The target is a Fis family transcriptional regulator from Colwelliaceae.

Target sequence: MRKSDKKIENHIIKVLTQVCQSALEDIDGFEWLTHTVNFEKFPESLKIVCIFDSNIKLANYIKSANNQDLAALITDSLADIGIQLKEPKNQIELDSEENCMLYHAGNWRKRLS

Starting antibody Fv, numbered sequentially along each chain: VH: QVQLVQSGAEVKKPGSSVKVSCKASGGVFDRFVISWVRQAPGQGLEWMGWILPIDGKPNYAQKFQGRVIITADESSNTAYMELNSLKSEDTAVYYCAKLGPMYVSSWYFYFSAKDAIWGQGTMVTVSS VL: DIVLTQTPLSLPVSLGDQASISCRSSQSLDDSDEVSFLHWYLQKPGQSPKLLIYKISKRLSGVPDRFSGSGSGTDFTLKISRVEAEDLGVYFCSQHLINSYVTFGAGTKLELK

Predicted structure:
């Protein structure tokens, strides 16, 4: 990984750390998030997955009037550091610990691959 | 909630080795980094290194490079720290801990600090 | 490597006093080239360290609001507005350089006069 790629990813980490903290405070059922990126295909390869504790909490979020808050917070926060997501709907995903348990026996490495 | 349970206290002679175990229970062992930190009596905390169990490759503090071996066994959810060529200065409580978010494969995980968990500590006494 | 210097090393107090503990880093933790987080721990005799404050100013759940953290750059402070008996022990600051190393301050012993 080139030095410039490492600097970009460090900025992403700082931004998404703040996003995670805000979501923990403001969004019921939100638990954590994760990102992956391949700098040979950046910014399109940047993928963020936001994890809820249960499918009930995830469904409540999806049905709420505020169901775009995570995507907007992530998109706007990345834009502030000069990163424009090309397809936010495909680059920001929602999931749950319950889904991981149901389909991958709690193994996030398998579920995210 | 994840818990980290360590092996019991040990008394060792100078020149020998010690291997301390750290078993994770109530959570997912392969998704977080295990760090090792020691504390000599009346002294501060000293970071020794870490391992990501799924990766199996440890990272060592420069001070301990060449004397410490950190390993993980995914099948038993247990990490190990072995310290070789023991001296009296190695008398300390040895802790394992989950100290922060890390990469797993190509994914970077953002957890709250409420996931910071320490084992109970293992006293290792080195005396002649 | 980042070195953390705590002052004072010993802080004698009476119950009900205000207490203030300083942590100074050898390098700015606000550097955009590397991601580092500053935390505060309390260790009571015979116990493992317990996280109190993470990311400079965020209290862990269950930590009383008499604890507050502040600072930026190289200078960080932990304050206790009204010391209680349960607050006695050794306080450590730490920095966690992401995917690299962790360092700790030498500790500040908060003890009765």
């Amino acid at each position: 990984m080139r030095k410039s790629d490492k600097k970009i990813e460090n900025h992403i980490i700082k931004v998404l750390t703040q996003v995670c903290q805000s979501a923990l405070e403001d969004i019921d059922g939100f638990e954590w998030l994760t990102h992956t990126v391949n700098f040979e295909k950046f910014p399109e390869s940047l993928k963020i997955v936001c994890i809820f504790d249960s499918n009930i909490k995830l469904a409540n979020y999806i049905k709420s009037a505020n169901n775009q808050d995570l995507a907007a917070l992530i998109t706007d926060s990345l834009a502030d550091i000069g990163i424009q997501l090309k397809e936010p709907k495909n680059q920001i995903e929602l999931d749950s610990e319950e889904n991981c348990m149901l389909y991958h026996a709690g193994n996030w490495r398998k579920r995210l691959s | 909630q994840v818990q980290l349970v360590q092996s019991g206290a040990e008394v060792k002679k100078p020149g020998s080795s010690v291997k301390v175990s750290c078993k994770a229970s109530g959570g997912v062992f392969d998704r977080f980094v295990i760090s090792w930190v020691r504390q000599a009596p009346g002294q501060g905390l000293e970071w020794m290194g870490w391992i990501l169990p799924i990766d199996g490759k440890p990272n060592y503090a420069q001070k301990f490079q060449g004397r410490v071996i950190i390993t993980a066994d995914e099948s038993s959810n247990t990490a190990y720290m072995e310290l070789n060529s023991l001296k009296s200065e190695d008398t300390a409580v040895y802790y394992c801990a989950k100290l922060g978010p890390m990469y797993v494969s190509s994914w970077y995980f953002y957890f709250s600090a409420k996931d910071a968990i320490w084992g109970q500590g293992t006293m290792v006494t080195v005396s002649s | 490597d980042i070195v953390l210097t705590q002052t004072p090393l010993s802080l004698p107090v009476s119950l009900g006093d205000q207490a203030s503990i300083s942590c100074r880093s050898s390098q700015s933790l606000d550097d955009s080239d590397e991601v580092s987080f500053l935390h505060w721990y309390l260790q009571k005799p015979g116990q493992s360290p317990k996280l109190l404050i993470y990311k400079i100013s965020k209290r862990l759940s269950g930590v009383p609001d008499r604890f507050s953290g502040s600072g930026s750059g190289t200078d960080f402070t932990l304050k206790i507005s009204r010391v209680e008996a349960e607050d006695l022990g050794v306080y450590f600051c730490s920095q966690h350089l992401i995917n690299s190393y962790v360092t700790f301050g030498a500790g500040t012993k908060l003890e009765l006069k």

All structures and binding changes described here were predicted by computation, and none was observed experimentally.

In round 1, heavy-chain Phe109Asp made predicted affinity fall sharply. The phenylalanine, in CDR-H3, had rested against target Trp32 and Leu112, whereas the variant could not be placed reliably on the target. A carboxylate probably suited this hydrophobic patch poorly, since it would have to give up water with little in return.

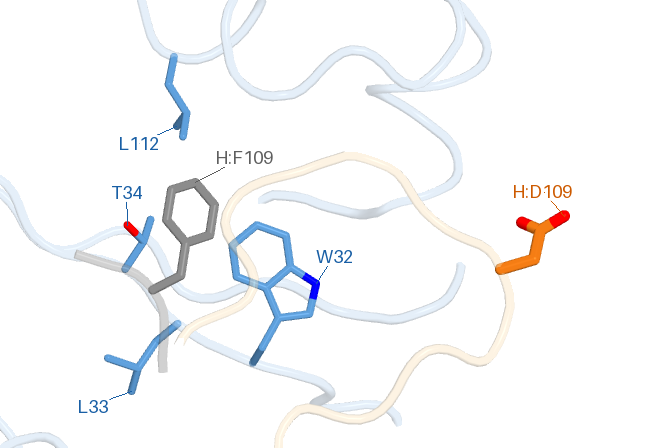
Heavy-chain Phe109Asp laid onto the earlier pose near target Trp32 and Leu112, with the old side chain gray, the new one orange and target residues blue. Each close-up shows one of several predicted models, with close polar atoms joined by dashes; the text goes by what most predictions agree on, which may be fewer bonds.

Round 2 combined heavy-chain Trp107Tyr + Tyr110Ser with light-chain Ser32Gly and was expected to reduce affinity. Heavy-chain Trp107 had covered target residues including Thr34, Val49 and Leu112, Tyr110 had bridged a target helix and strand, and light-chain Ser32 had touched target His11. No dependable complex emerged, and the loss could not be assigned to any single change.

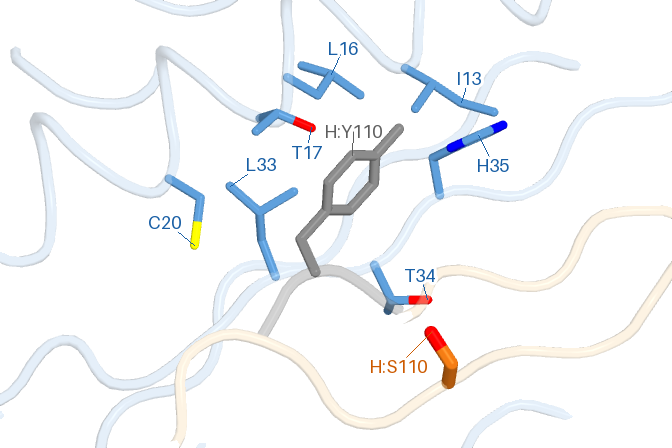
Heavy-chain Tyr110Ser laid onto the earlier pose near target Ile13, Leu16, Leu33 and His35.

With heavy-chain Tyr110Lys in round 3, predicted affinity fell steeply. The tyrosine had nestled among target Ile13, Leu16, Thr17 and Cys20 on the helix and Leu33, Thr34 and His35 on the strand. It had also hydrogen-bonded to His35 and paired its backbone with that of Leu33. The variant's binding mode was uncertain, but a flexible, charged chain seemed a poor substitute for a ring in this largely nonpolar site.

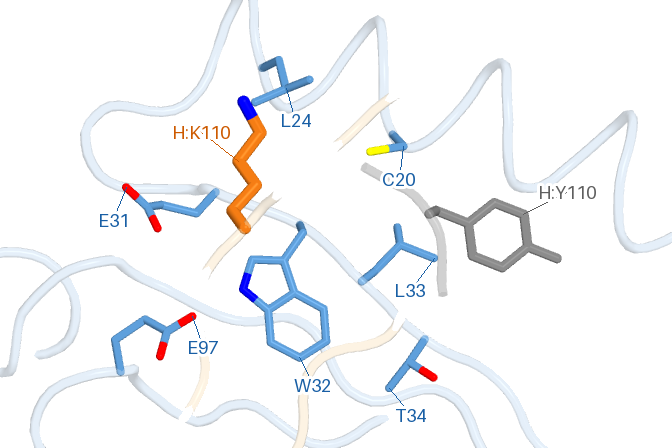
Heavy-chain Tyr110Lys laid onto the earlier pose near target Cys20, Trp32 and Leu33.

Predicted affinity rose in round 4 with heavy-chain Val28Thr, which became the current lead. The CDR-H1 valine had made no steady contact, and the similarly shaped but polar threonine only grazed target Gly106. Elsewhere, heavy-chain Lys114 gained a salt bridge to target Glu31, while heavy-chain Tyr110 and Phe111 lost packing on target Cys20 and Trp32, respectively. Any benefit was probably indirect.

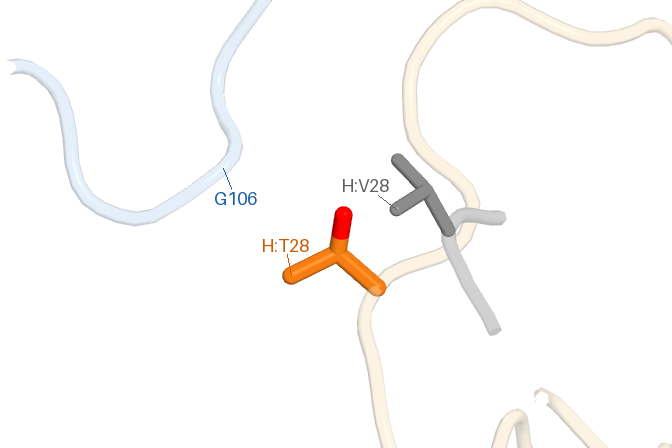
Heavy-chain Val28Thr beside target Gly106.

Round 5 introduced heavy-chain Val104Ser, which was expected to enhance affinity and was carried forward. Neither residue made steady contact with the target, so the serine may have acted by letting CDR-H3 settle differently. Heavy-chain Tyr103 traded target Glu9 for Ile13, and heavy-chain Ile54 and Trp107 gained contacts with target Arg109.

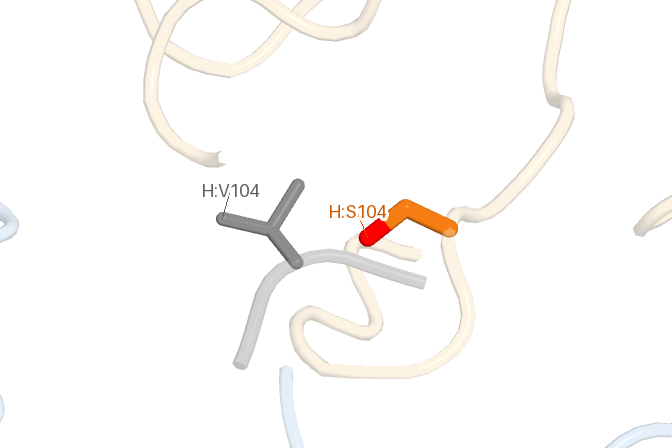
Heavy-chain Val104Ser, with the old binder laid onto the new pose and no target residue close enough to draw.

In round 6, heavy-chain Trp107Arg + Phe111Tyr together with light-chain Leu38Phe raised predicted affinity, and all three entered the current lead. The tryptophan had lain against target Arg109 and Leu112, but the arginine found no steady partner. Heavy-chain position 111 exchanged a backbone hydrogen bond to target Gln21 for glancing contacts around Cys20, Glu31 and Trp32. Light-chain position 38 stayed out of contact. These contacts did not explain the gain.

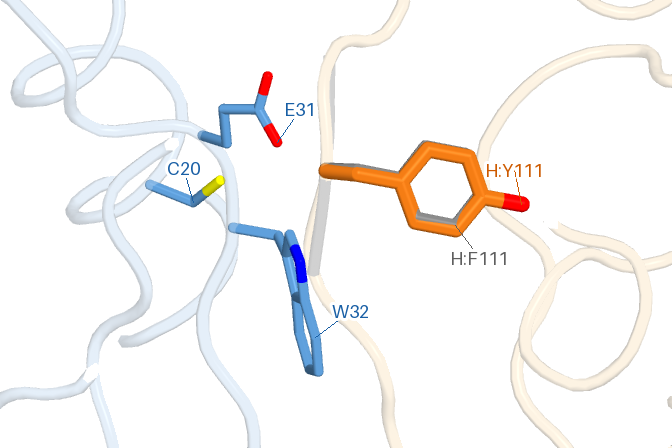
Heavy-chain Phe111Tyr near target Cys20, Glu31 and Trp32.

Heavy-chain Asp30Tyr, in round 7, lowered predicted affinity. The CDR-H1 aspartate had only brushed target Trp108 and Arg109, whereas the tyrosine packed against Trp108 and hydrogen-bonded to it. Losing a negative charge near Arg109 may have outweighed the added contact.

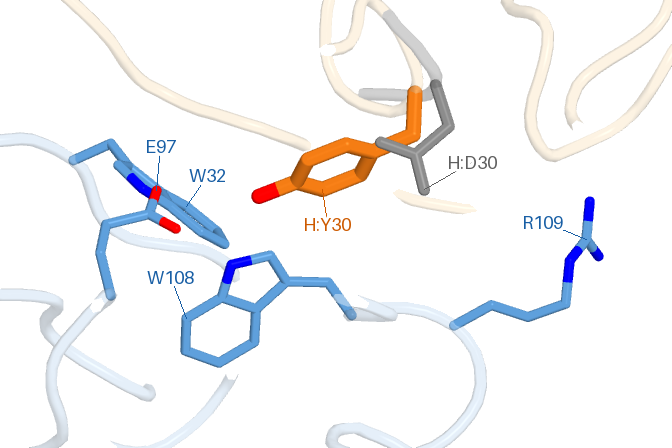
Heavy-chain Asp30Tyr near target Trp108 and Arg109.

Round 8 tested heavy-chain Phe109Val and left predicted affinity essentially unchanged, so the current lead kept phenylalanine. Valine retained the contact with target Trp32 but lost that with Thr34, while heavy-chain Thr28 and Asp30 gained contacts with target Trp108. Together with the aspartate result, this suggested that hydrophobic character mattered more here than an aromatic ring.

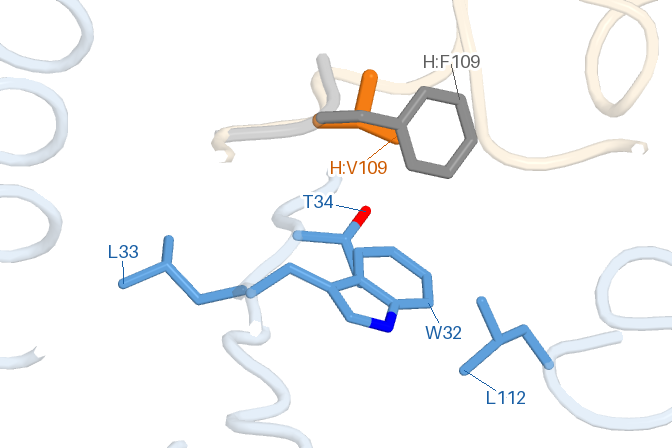
Heavy-chain Phe109Val near target Trp32 and Thr34.

In round 9, heavy-chain Ile54Lys was expected to reduce affinity. The CDR-H2 isoleucine had packed against target Arg109 and formed a backbone hydrogen bond with it. Lysine kept the packing but lost the bond and brought two positive charges together, a likely source of repulsion.

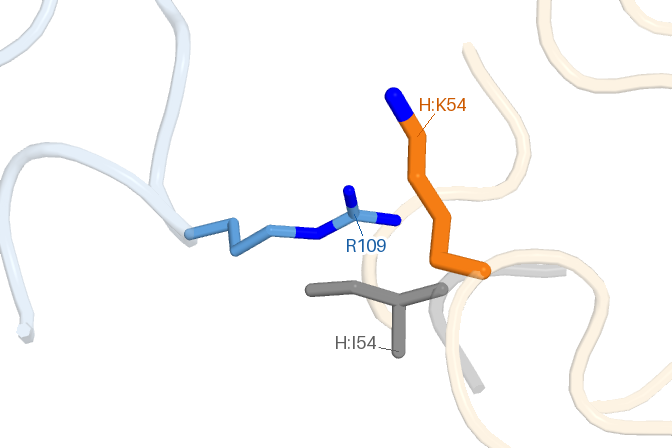
Heavy-chain Ile54Lys beside target Arg109.

Round 10 tried heavy-chain Tyr110Lys on the current lead, and predicted affinity again fell sharply. The tyrosine had still linked the target helix around Ile13 to the strand at Leu33 and His35, and lysine yielded no reliable complex. The intervening changes had apparently not eased the dependence on this residue.

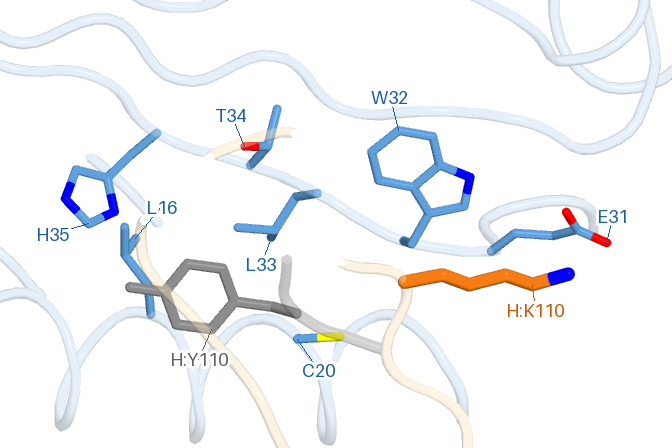
Heavy-chain Tyr110Lys laid onto the earlier pose near target Leu16, Cys20, Leu33 and His35.

Predicted affinity fell with light-chain Asp33Leu in round 11. The CDR-L1 aspartate had lightly touched target Asn10 and Lys14, while leucine leaned on His11 instead, and light-chain Lys55 lost its packing on target Gln21. This stretch of target helix is rich in lysine and probably favored an acidic neighbor over a hydrophobic one.

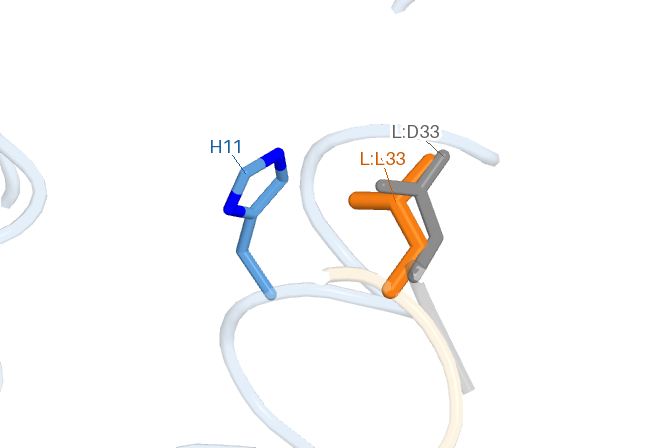
Light-chain Asp33Leu beside target His11.

Round 12 made the reversion heavy-chain Tyr111Phe, which was expected to reduce affinity. In place of the tyrosine's glancing contacts, phenylalanine packed on target Trp32 and regained the backbone hydrogen bond to Gln21. The contacts thus did not account for the loss, but this isolated change supported a contribution from the tyrosine introduced in round 6.

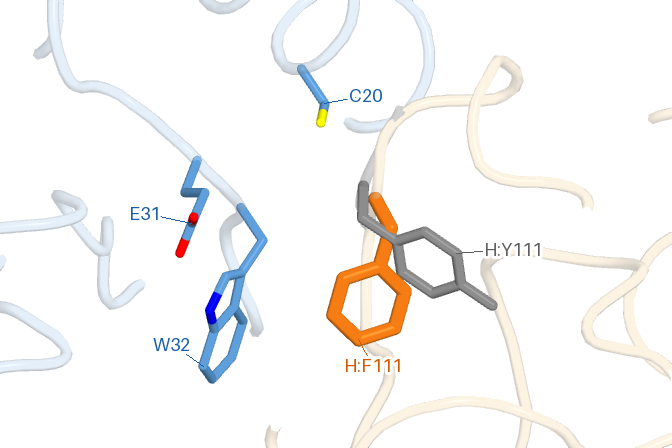
Heavy-chain Tyr111Phe near target Cys20, Glu31 and Trp32.

With heavy-chain Ser112Thr in round 13, predicted affinity declined. Threonine pressed against target Leu24, which the CDR-H3 serine had only skimmed. However, light-chain Lys55 lost its packing on target Gln21, and light-chain Lys58 its salt bridge to target Glu25. The extra methyl group may have shifted the neighboring CDR-L2 loop relative to the helix.

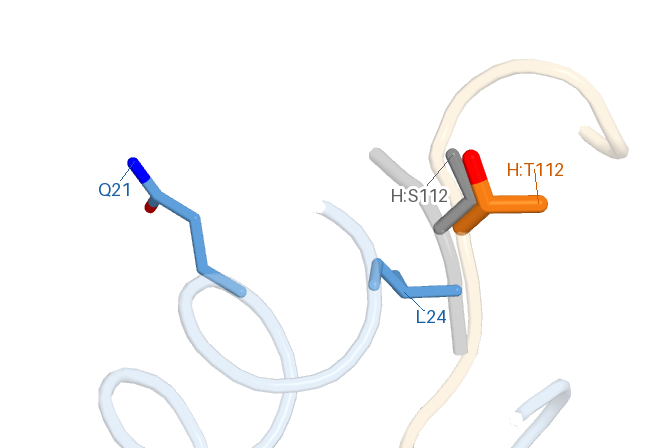
Heavy-chain Ser112Thr near target Gln21 and Leu24.

In round 14, light-chain Asn99Asp was expected to enhance affinity and joined the current lead. The CDR-L3 asparagine had made only marginal contact with target Asn10 and Ile13, whereas aspartate formed a salt bridge with Lys6. Adding a complementary charge at almost constant size was the likely benefit. Heavy-chain Ile54 and Phe109 also gained packing on target Trp108 and Leu112, respectively.

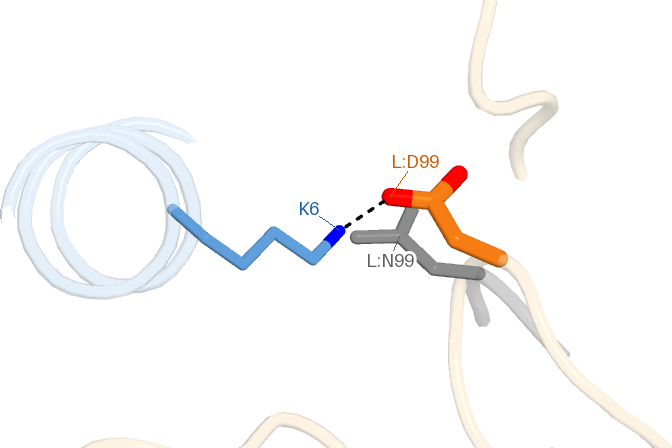
Light-chain Asn99Asp beside target Lys6, with the old binder laid onto the new pose.

Heavy-chain Tyr110Arg, in round 15, brought a large fall in predicted affinity. The tyrosine's seat between the target helix and strand gave way to an uncertain binding mode. Although arginine offers a flat end group and hydrogen-bond donors, its charge probably fitted no better than that of lysine.

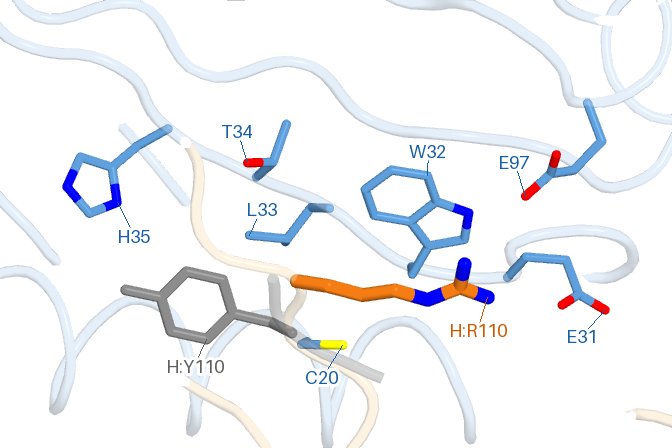
Heavy-chain Tyr110Arg near target Cys20, Trp32, Leu33 and His35.

Round 16 tested heavy-chain Tyr110Val, which was expected to reduce affinity greatly. Valine touched target Trp32 rather than filling the tyrosine's site, and it lost the hydrogen bonds to Leu33 and His35. Heavy-chain Phe109 took over contacts with target Ile13 and Thr34 from heavy-chain Tyr108, suggesting that the loop had slipped. A small hydrophobic side chain was apparently not enough here.

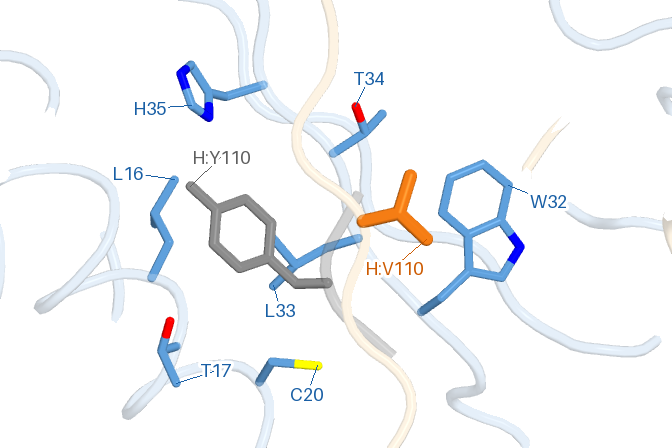
Heavy-chain Tyr110Val near target Leu16, Trp32, Leu33 and His35.

In round 17, predicted affinity fell sharply with light-chain Val35Asn. The CDR-L1 valine had fitted against target Asn10, Ile13 and Lys14. Asparagine still touched Ile13 and hydrogen-bonded to Lys14 and the Asn10 backbone, but light-chain Ser32 lost its backbone bond to Lys14. The new polar bonds probably could not repay the loss of nonpolar packing and the cost of stripping water from an amide.

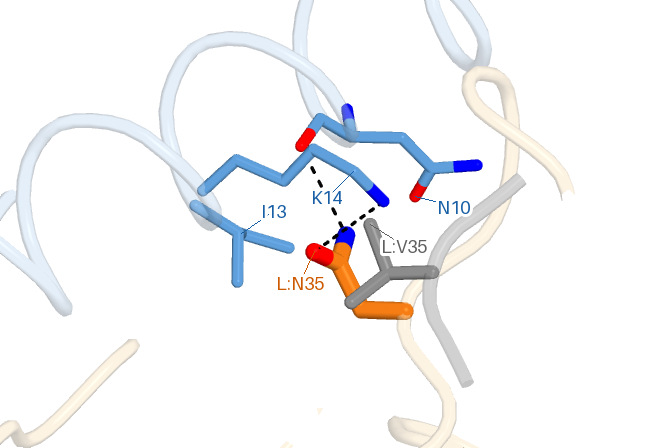
Light-chain Val35Asn near target Asn10, Ile13 and Lys14.

The best design overall came from round 14, with a confidently modelled interface and a predicted affinity far above that of the starting antibody. It carried heavy-chain Val28Thr + Val104Ser + Trp107Arg + Phe111Tyr and light-chain Leu38Phe + Asn99Asp.

Final sequence: VH: QVQLVQSGAEVKKPGSSVKVSCKASGGTFDRFVISWVRQAPGQGLEWMGWILPIDGKPNYAQKFQGRVIITADESSNTAYMELNSLKSEDTAVYYCAKLGPMYSSSRYFYYSAKDAIWGQGTMVTVSS VL: DIVLTQTPLSLPVSLGDQASISCRSSQSLDDSDEVSFFHWYLQKPGQSPKLLIYKISKRLSGVPDRFSGSGSGTDFTLKISRVEAEDLGVYFCSQHLIDSYVTFGAGTKLELK

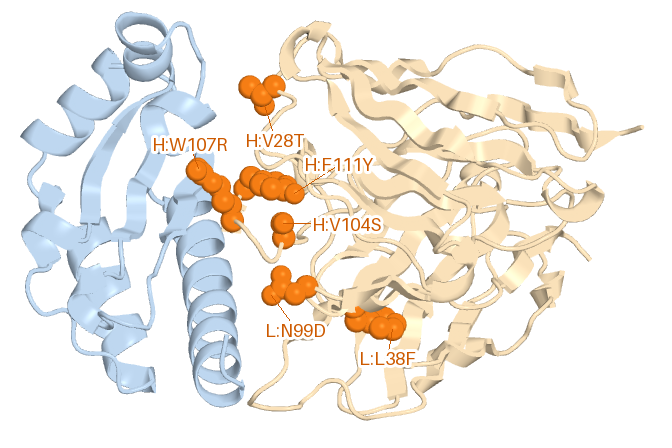
The whole final complex, with the target pale blue, the binder pale orange and side chains that differ from the start as orange spheres.

For this target, the predictions favored an interface centered on heavy-chain Tyr110, whose ring lay between the helix and strand, while its backbone and that of heavy-chain Tyr108 paired with the strand. Lysine, arginine and valine were all poor replacements for Tyr110. Beside it, heavy-chain position 109 suited a hydrophobic residue against target Trp32, position 111 preferred tyrosine to phenylalanine, and position 112 preferred serine to threonine. Light-chain Val35 supplied compact nonpolar packing against the helix.

Around this core, the predictions favored acidic residues near the target's positive charges: light-chain Asp33 and Asp99 by Lys7 and Lys6, and heavy-chain Asp30 near Arg109, which heavy-chain Ile54 packed against. Small polar residues were preferred to valine at heavy-chain positions 28 and 104, where direct contact was minimal. The changes to avoid were charged or polar groups in the hydrophobic core, a positive charge beside target Arg109, and extra local contact gained at the expense of charge complementarity or neighboring interactions.